The target was a bacterial DUF3467 domain-containing protein, with the sequence: MTTKNDDVSTDVKAGEGAVPPEAVASKIIWNDSNMTSKYANVSNVATTSDEVMFLFGTSTAWNSAQKDVVVNLSDRIIMTPSAAKRFQQVLTRTLEEYEKKFGQLD

The starting binder was a nanobody, numbered here sequentially along its chain: QVQLVEYGGGSVQAGGYLRLSCVASGSIFPFDLMGWYRQAPGKERELVASIIRNGDTYYADSVKGRFTISRDNAKNTVYLQMNSLKPEDTAVYYCAANRGVLPGKIYWGQGTQVTVSS

A model of the two together, with the target as the first chain:
Amino acid sequence: MTTKNDDVSTDVKAGEGAVPPEAVASKIIWNDSNMTSKYANVSNVATTSDEVMFLFGTSTAWNSAQKDVVVNLSDRIIMTPSAAKRFQQVLTRTLEEYEKKFGQLD
Amino acid sequence: QVQLVEYGGGSVQAGGYLRLSCVASGSIFPFDLMGWYRQAPGKERELVASIIRNGDTYYADSVKGRFTISRDNAKNTVYLQMNSLKPEDTAVYYCAANRGVLPGKIYWGQGTQVTVSS
Repeated sequence: MTTKNDDVSTDVKAGEGAVPPEAVASKIIWNDSNMTSKYANVSNVATTSDEVMFLFGTSTAWNSAQKDVVVNLSDRIIMTPSAAKRFQQVLTRTLEEYEKKFGQLD
Repeated sequence: QVQLVEYGGGSVQAGGYLRLSCVASGSIFPFDLMGWYRQAPGKERELVASIIRNGDTYYADSVKGRFTISRDNAKNTVYLQMNSLKPEDTAVYYCAANRGVLPGKIYWGQGTQVTVSS
């Protein structure tokens, strides 16, 4: 009885372009050549049905019952809800690691 | 644990100048907003000037053009240069700081007296 595995040749008779999935590694290239930097000491988050919007800005006044606080918004960043959820997870993990090194934040 | 200590108060004649400084200690975390309040007897404490970590500033209308706020982040120190002083500037000056603007705890110094005589 002949076996049906004579086509299971694991040798390299496959074309030179055939690469096992685990042998191909891709990496993330973080290109920052057009990136700018902003300082923010205020943030807020709003949503629509399809989007999560992060608002960033600055205030030079403390939150006080005596005066309105003006926030000067500089950036709105918009994500899908799924991307925003992943951002939340990465931020949480990063701050947990920060606290392990430097002490608990308020 | 967090302490703010003011320096540089005193008495001066109208038209004179003083330079206040405030050194913050007892925190390994950066301060964000630093600044100065003042309180004259019988009056409410008022914000005089403030500066956030990136250098952006605020001044009350009554001091614009006469007072300059600055900071040294490496030393956790904020300064107030007070020029062209008027008797109306007489008050106890308090250093204030926080590590986050909203919401955030405000840390206060004990205050330093500034007296401007006519």

All structures and outcomes below were computed, and none has been tested experimentally.

The first mutant was Leu33→Arg/Arg53→Phe. The binder's Leu33, in CDR1, had rested against the target loop Thr60, Ala61 and Trp62, and Arg53, in CDR2, against the target's Tyr39. The predicted outlook for binding was neutral, so the starting design was kept. Arg33 still met Trp62 and hydrogen-bonded to the Ala61 backbone, while Phe53 stayed on Tyr39, suggesting that this contact did not need a charge.

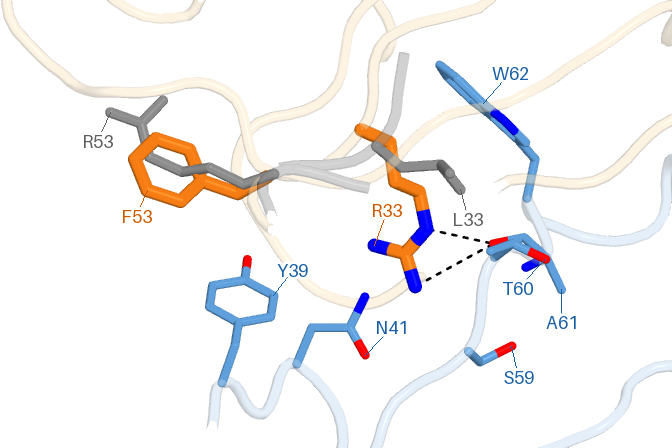
Leu33→Arg/Arg53→Phe is shown with target Tyr39, Asn41 and Ser59 to Trp62, with old side chains gray, new ones orange and target residues blue. These views use one predicted model apiece and draw its polar contacts as dashes; some don't hold up in repeat predictions, and the text doesn't count them.

In Ser50→Gly/Asn98→Ile, the binder gave up a CDR2 hydrogen bond to the backbone of the target's Thr60 and a CDR3 amide lying against the target's Trp62. Were these changes adopted, the target was predicted to be held more weakly. The mutant could not be placed reliably. Losing the hydroxyl or putting a branched side chain beside the tryptophan might each have been responsible.

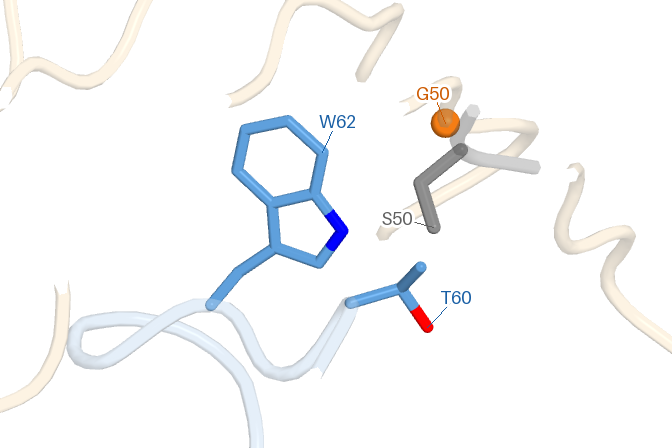
Ser50→Gly is shown with target Thr60 and Trp62.

Arg53→Leu/Ala97→Phe altered the binder's contact with target Tyr39 and a CDR3 alanine that only grazed target Trp62. Against the target, it made for an essentially unchanged binder in the prediction and was set aside. Leu53 kept the Tyr39 contact, and Phe97 found no lasting partner. Position 53 appeared to accept quite different side chains, provided they offered some hydrocarbon surface.

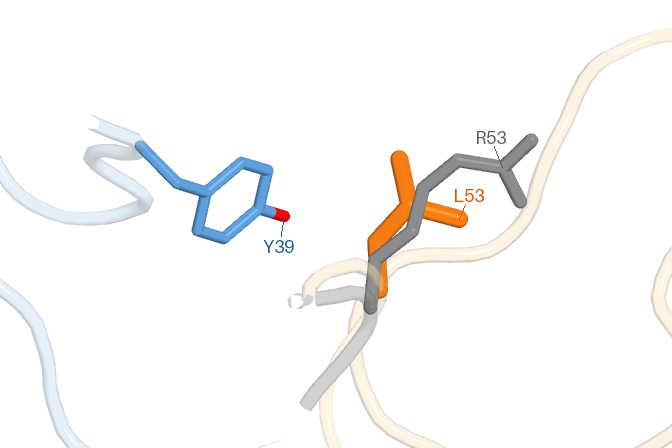
Arg53→Leu is shown with target Tyr39.

Ser50→Leu/Ile52→Ala changed two CDR2 residues: the serine bonded to the target's Thr60 backbone, and an isoleucine that spanned the target's Tyr39, Thr58 and Thr60. For this pair, predicted binding was much lower, and no dependable binding mode emerged. Leucine could not make the serine's hydrogen bond and alanine was probably too short to fill the isoleucine's place, but the two effects were not separated.

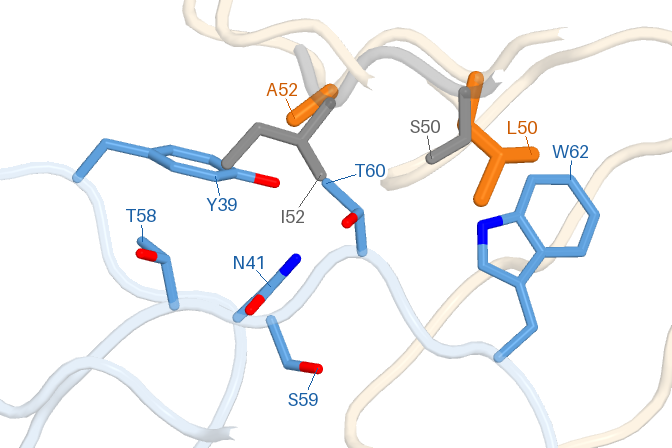
Ser50→Leu/Ile52→Ala is shown with target Tyr39, Asn41, Thr58 to Thr60 and Trp62.

Asp32→His/Leu102→Pro came next. The binder's Asp32, in CDR1, had hydrogen-bonded to the target's Tyr39 and Asn41, whereas its Leu102, in CDR3, had no persistent contact. The computed outlook was strongly negative, and the mutant's position on the target was uncertain. An imidazole may have been unable to reproduce the carboxylate's bonds, although proline could also have distorted CDR3.

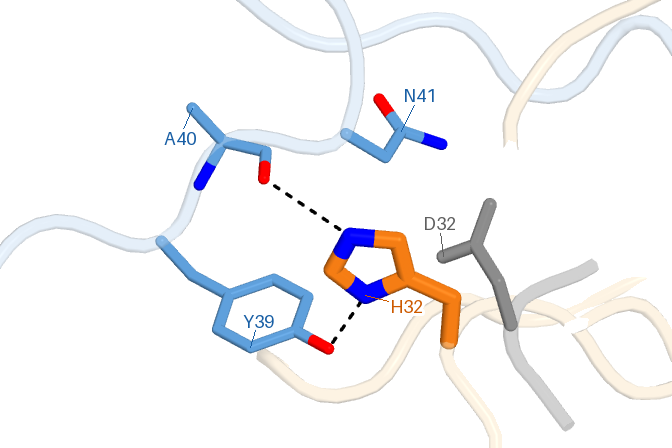
Asp32→His is shown with target Tyr39, Ala40 and Asn41.

Ser50→Ala/Ile52→Arg again replaced the binder residues facing the target's Tyr39, Thr58 and Thr60. With these changes, the target was expected to be held far more weakly. No trustworthy complex was obtained. Alanine lacked the serine's hydroxyl, and arginine brought length and charge where a compact hydrophobic group had sat; either could have spoiled the fit.

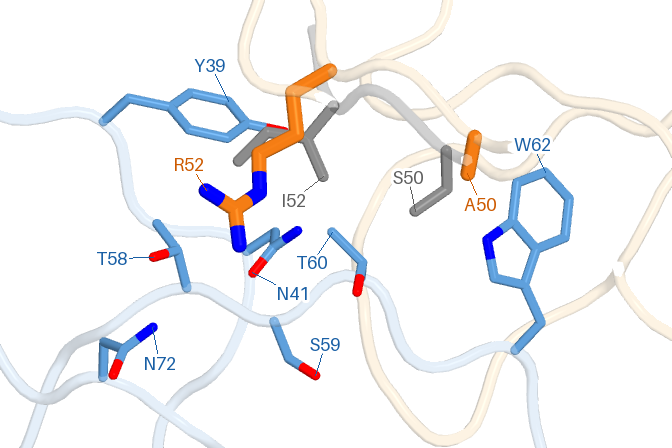
Ser50→Ala/Ile52→Arg is shown with target Tyr39, Asn41, Thr58 to Thr60, Trp62 and Asn72.

Ile28→Leu/Ile106→Met exchanged two of the binder's isoleucines, one in CDR1 against the target's helical Phe102 and one in CDR3 against its Trp62. It made for a predicted binder of about the same quality, and the starting design remained the best design so far. Met106 preserved the tryptophan contact, as a flexible hydrophobic chain might. Leu28 no longer met Phe102 consistently, suggesting that this contact mattered little.

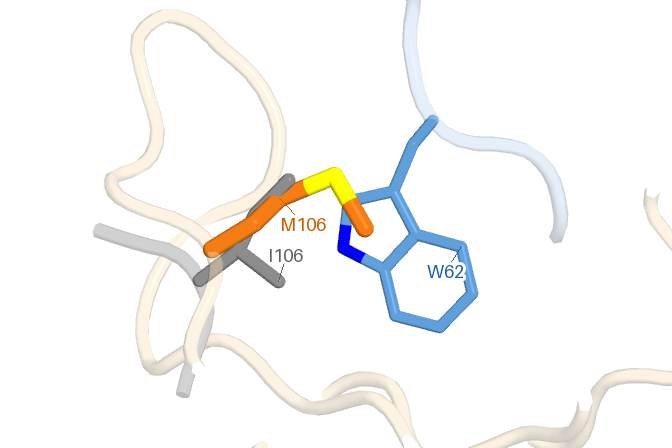
Ile106→Met is shown with target Trp62.

Leu33→Ser/Pro103→Ala shortened the binder side chain lying along the target's Thr60, Ala61 and Trp62, and replaced a CDR3 proline that made no regular contact. Predicted binding was higher, and this mutant became the best design so far. Ser33 touched only Trp62, and Ala103 stayed clear of the target. The binder's framework Leu47 gained the target's Ala65, and its Val101 traded target Val42 for Ser59. A smaller residue may have let the target loop settle, or removing proline may have relaxed CDR3.

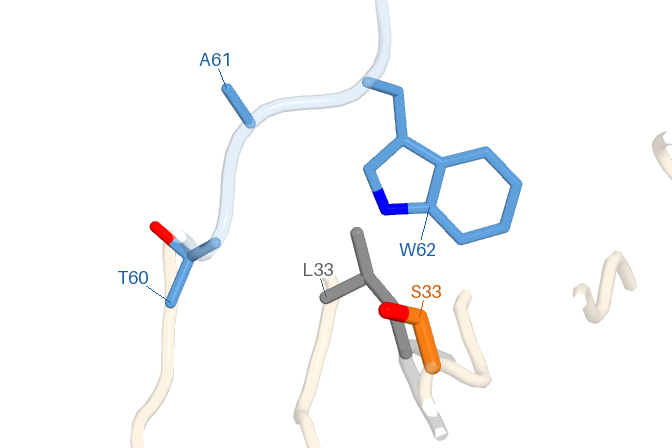
Leu33→Ser is shown with target Thr60, Ala61 and Trp62.

On this new background, Asp32→Asn/Asn54→Glu altered the binder's hydrogen-bonding partner for target Tyr39 and Asn41, together with a CDR2 asparagine that also touched Tyr39. The modelled outlook was sharply negative, with no reliable placement. Since histidine at position 32 had accompanied a similar loss, the carboxylate was plausibly important, though the new charge at position 54 could have contributed.

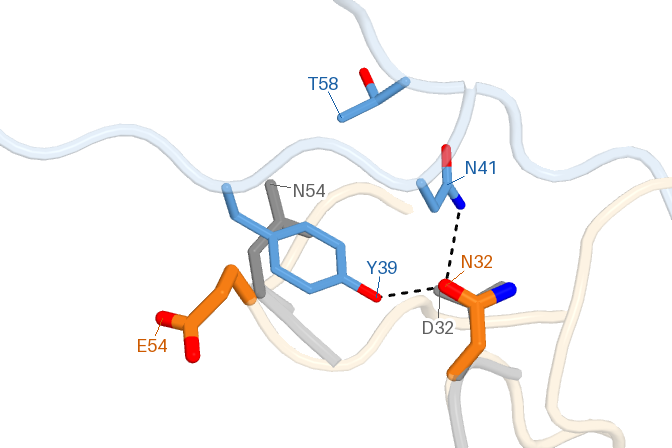
Asp32→Asn/Asn54→Glu is shown with target Tyr39, Asn41 and Thr58.

Ser33→Pro/Arg53→His changed binder residues that lay against the target's Trp62 and Tyr39, respectively. Had it been adopted, the predicted hold on the target would have been much weaker. The binding mode was unresolved. Position 53 had already tolerated phenylalanine and leucine, so the likelier cause was proline, which restricts the backbone and removes its amide hydrogen.

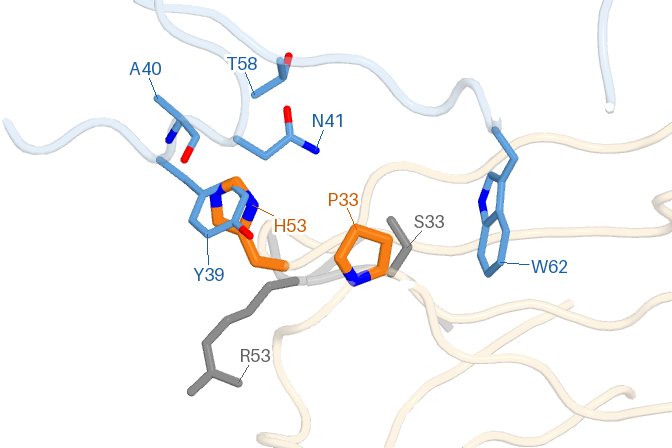
Ser33→Pro/Arg53→His, laid onto the earlier design's pose, is shown with target Tyr39, Ala40, Asn41, Thr58 and Trp62.

In Phe29→Tyr/Val101→Leu, the binder's CDR1 phenylalanine had nestled among the target's Tyr98, Phe102, Gly103, Gln104 and Leu105, and its CDR3 valine had met target Asn41 and Ser59. The pair made for a worse predicted binder. Tyr29 kept the two aromatic partners and hydrogen-bonded to the backbone of Phe102 and Gly103, but lost Gln104 and Leu105. Leu101 retained only Ser59, and the binder's Leu47 left target Ala65. The new hydrogen bonds apparently did not repay the lost packing.

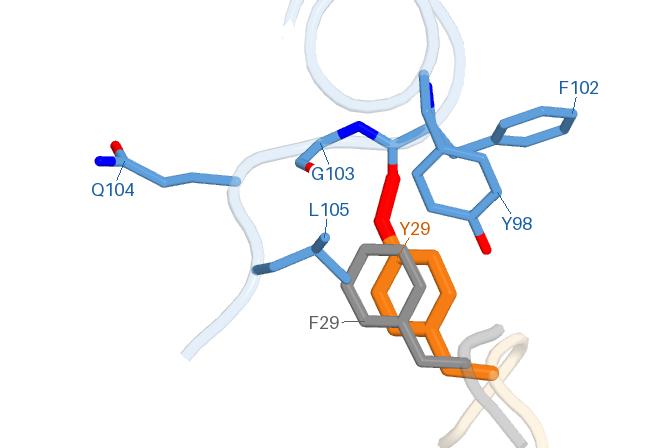
Phe29→Tyr is shown with target Tyr98 and Phe102 to Leu105.

Asp56→Glu/Thr57→Ser involved two CDR2 residues at the rim, the aspartate brushing the target's Thr58 and Thr60 and the threonine brushing Thr60. Computed binding was higher, and both changes were carried forward. Glu56 lay against Thr58 and hydrogen-bonded to it, while Ser57 remained marginal. The binder's Leu47 also picked up target Trp62, and its Val101 regained target Val42. Glutamate's extra methylene probably brought the carboxylate within reach, although that change was not tested alone.

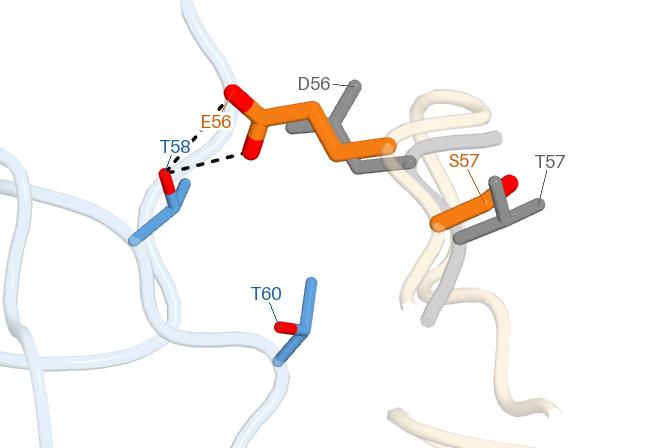
Asp56→Glu/Thr57→Ser is shown with target Thr58 and Thr60.

Ile28→Tyr/Gly104→Lys enlarged a binder residue that by then only skimmed the target's Phe102, and a CDR3 glycine with no stable contact. The predicted outlook was positive, making this the best design so far. Tyr28 still only skimmed Phe102, and Lys104 just reached target Asn63. The binder's Leu102 gained target Ala61, while its Ser50 lost the bond to target Thr60 and its Arg99 lost a salt bridge to target Asp106. These contacts did not clearly explain the gain, though replacing glycine may have steadied CDR3.

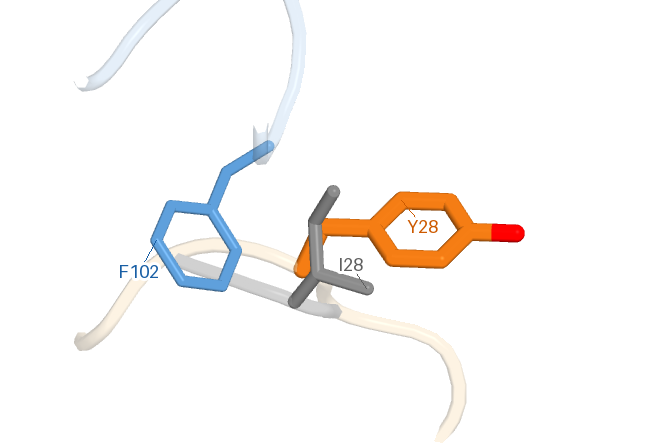
Ile28→Tyr is shown with target Phe102.

Ser33→Leu/Leu102→Tyr followed. By this stage the binder's Ser33 hydrogen-bonded to target Trp62, and its Leu102 lay against target Ala61, Trp62 and Val69, with a bond between its backbone and that of Ala61. With these changes, the target was predicted to be held more weakly. Leu33 met Thr60 and Trp62 without the hydrogen bond, and Tyr102 made only a glancing contact with target Val42. The ring may have fitted poorly in the leucine's niche, but the loss of serine could also have mattered.

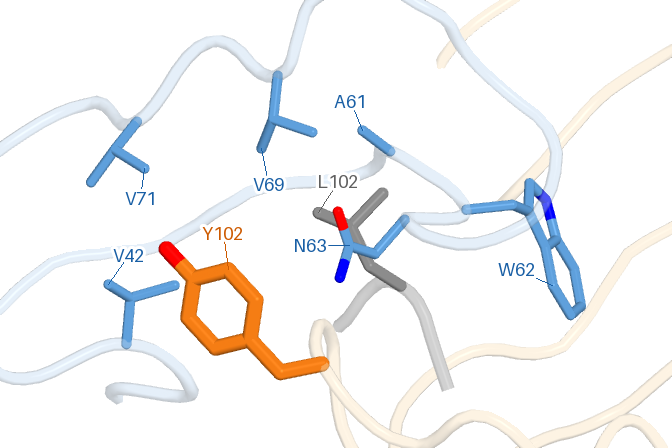
Leu102→Tyr is shown with target Val42, Ala61 to Asn63, Val69 and Val71.

Phe29→Asn/Ala96→Tyr replaced the binder's ring in the patch formed by target Tyr98 and Phe102 to Leu105, along with a small CDR3 residue against target Trp62. It made for a far worse binder in the prediction. The nanobody shifted, Asn29 scarcely reached Tyr98 and Leu105, and Tyr96 only brushed target Asn63. The binder's Ser33 and framework Tyr37 both lost Trp62. Asparagine was probably too polar for its patch, and tyrosine may have crowded out the tryptophan.

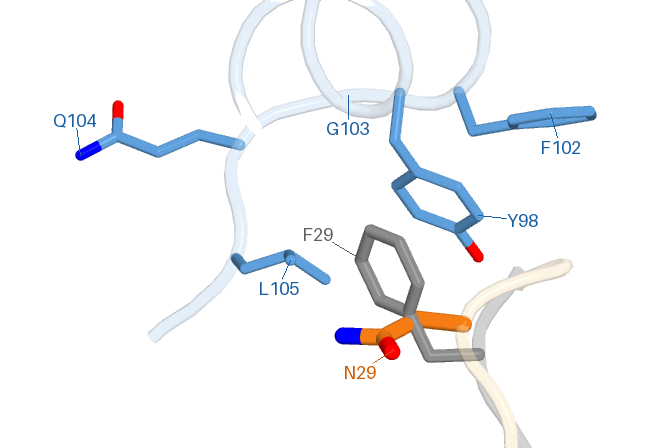
Phe29→Asn is shown with target Tyr98 and Phe102 to Leu105.

Ser50→Leu/Arg53→Phe changed the binder serine that now touched and hydrogen-bonded to target Trp62, and the arginine on target Tyr39. For this mutant, expected binding was much lower, and no convincing pose was found. Phe53 had been tolerated earlier, whereas every mutant lacking Ser50 had fared badly. This pointed to a need for a small hydroxyl-bearing residue at position 50.

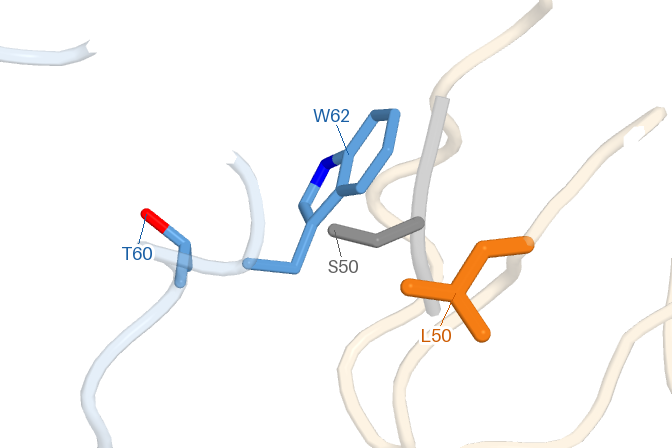
Ser50→Leu is shown with target Thr60 and Trp62.

Phe29→Leu/Val101→Tyr altered the binder's contacts with target Tyr98 and Phe102 to Leu105, and with target Asn41, Val42 and Ser59. The predicted outlook was neutral, and the changes were not kept. Leu29 held only Tyr98 and Phe102. Tyr101 left Asn41 but added target Val69 and Val71, while the binder's Leu102 lost Val69 and its Ser50 regained the bond to target Thr60. Wider packing at position 101 may have offset narrower packing at position 29.

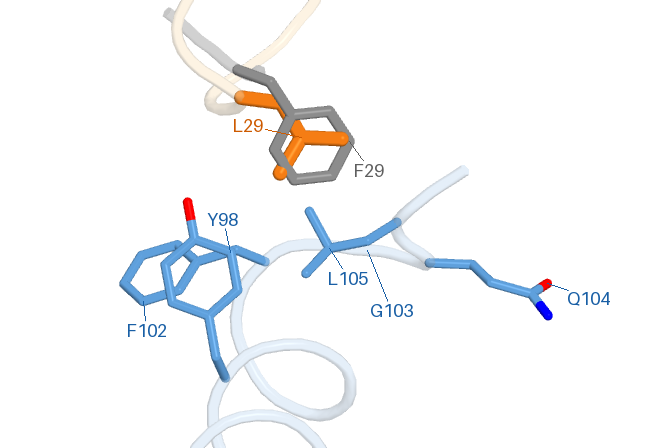
Phe29→Leu is shown with target Tyr98 and Phe102 to Leu105.

The best design overall carried Ile28→Tyr/Leu33→Ser/Asp56→Glu/Thr57→Ser/Pro103→Ala/Gly104→Lys. It was predicted to bind far better than the starting nanobody, although its modelled interface was only moderately certain.

Its sequence was: QVQLVEYGGGSVQAGGYLRLSCVASGSYFPFDSMGWYRQAPGKERELVASIIRNGESYYADSVKGRFTISRDNAKNTVYLQMNSLKPEDTAVYYCAANRGVLAKKIYWGQGTQVTVSS

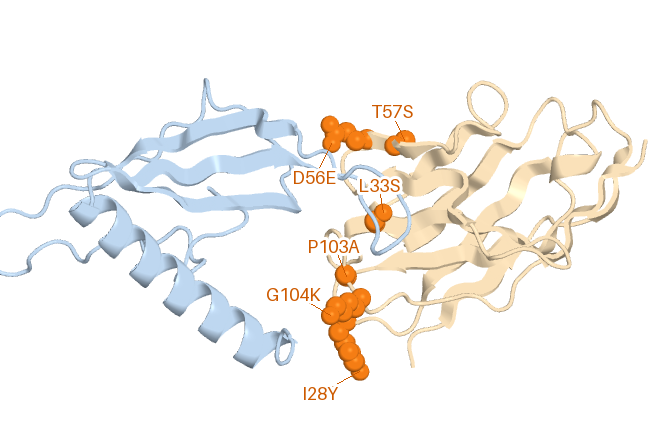
The whole final complex is shown with the target pale blue, the binder pale orange and the side chains that differ from the start as orange spheres.

Taken together, the predictions favored a binder that enclosed the target's Trp62. Small serines at binder positions 33 and 50 hydrogen-bonded to it, while Tyr37, Leu47, Ala96, Asn98, Leu102 and Ile106 surrounded it, with methionine tolerated at 106. Around the target's Tyr39, Asn41 and Thr58, they favored carboxylates at binder positions 32 and 56 and a compact hydrophobic residue at 52, whereas 53 was more permissive. The patch around the target's Tyr98 and Phe102 suited a nonpolar side chain at binder position 29, with phenylalanine covering it most fully.

Because changes always came in pairs, these assignments remained inferences. With that reservation, the predictions argued against replacing the binder's Asp32, Ser50 or Ile52, against proline at 33, against a small polar residue at 29, and against bulky rings at 96 or 102, beside the target's tryptophan.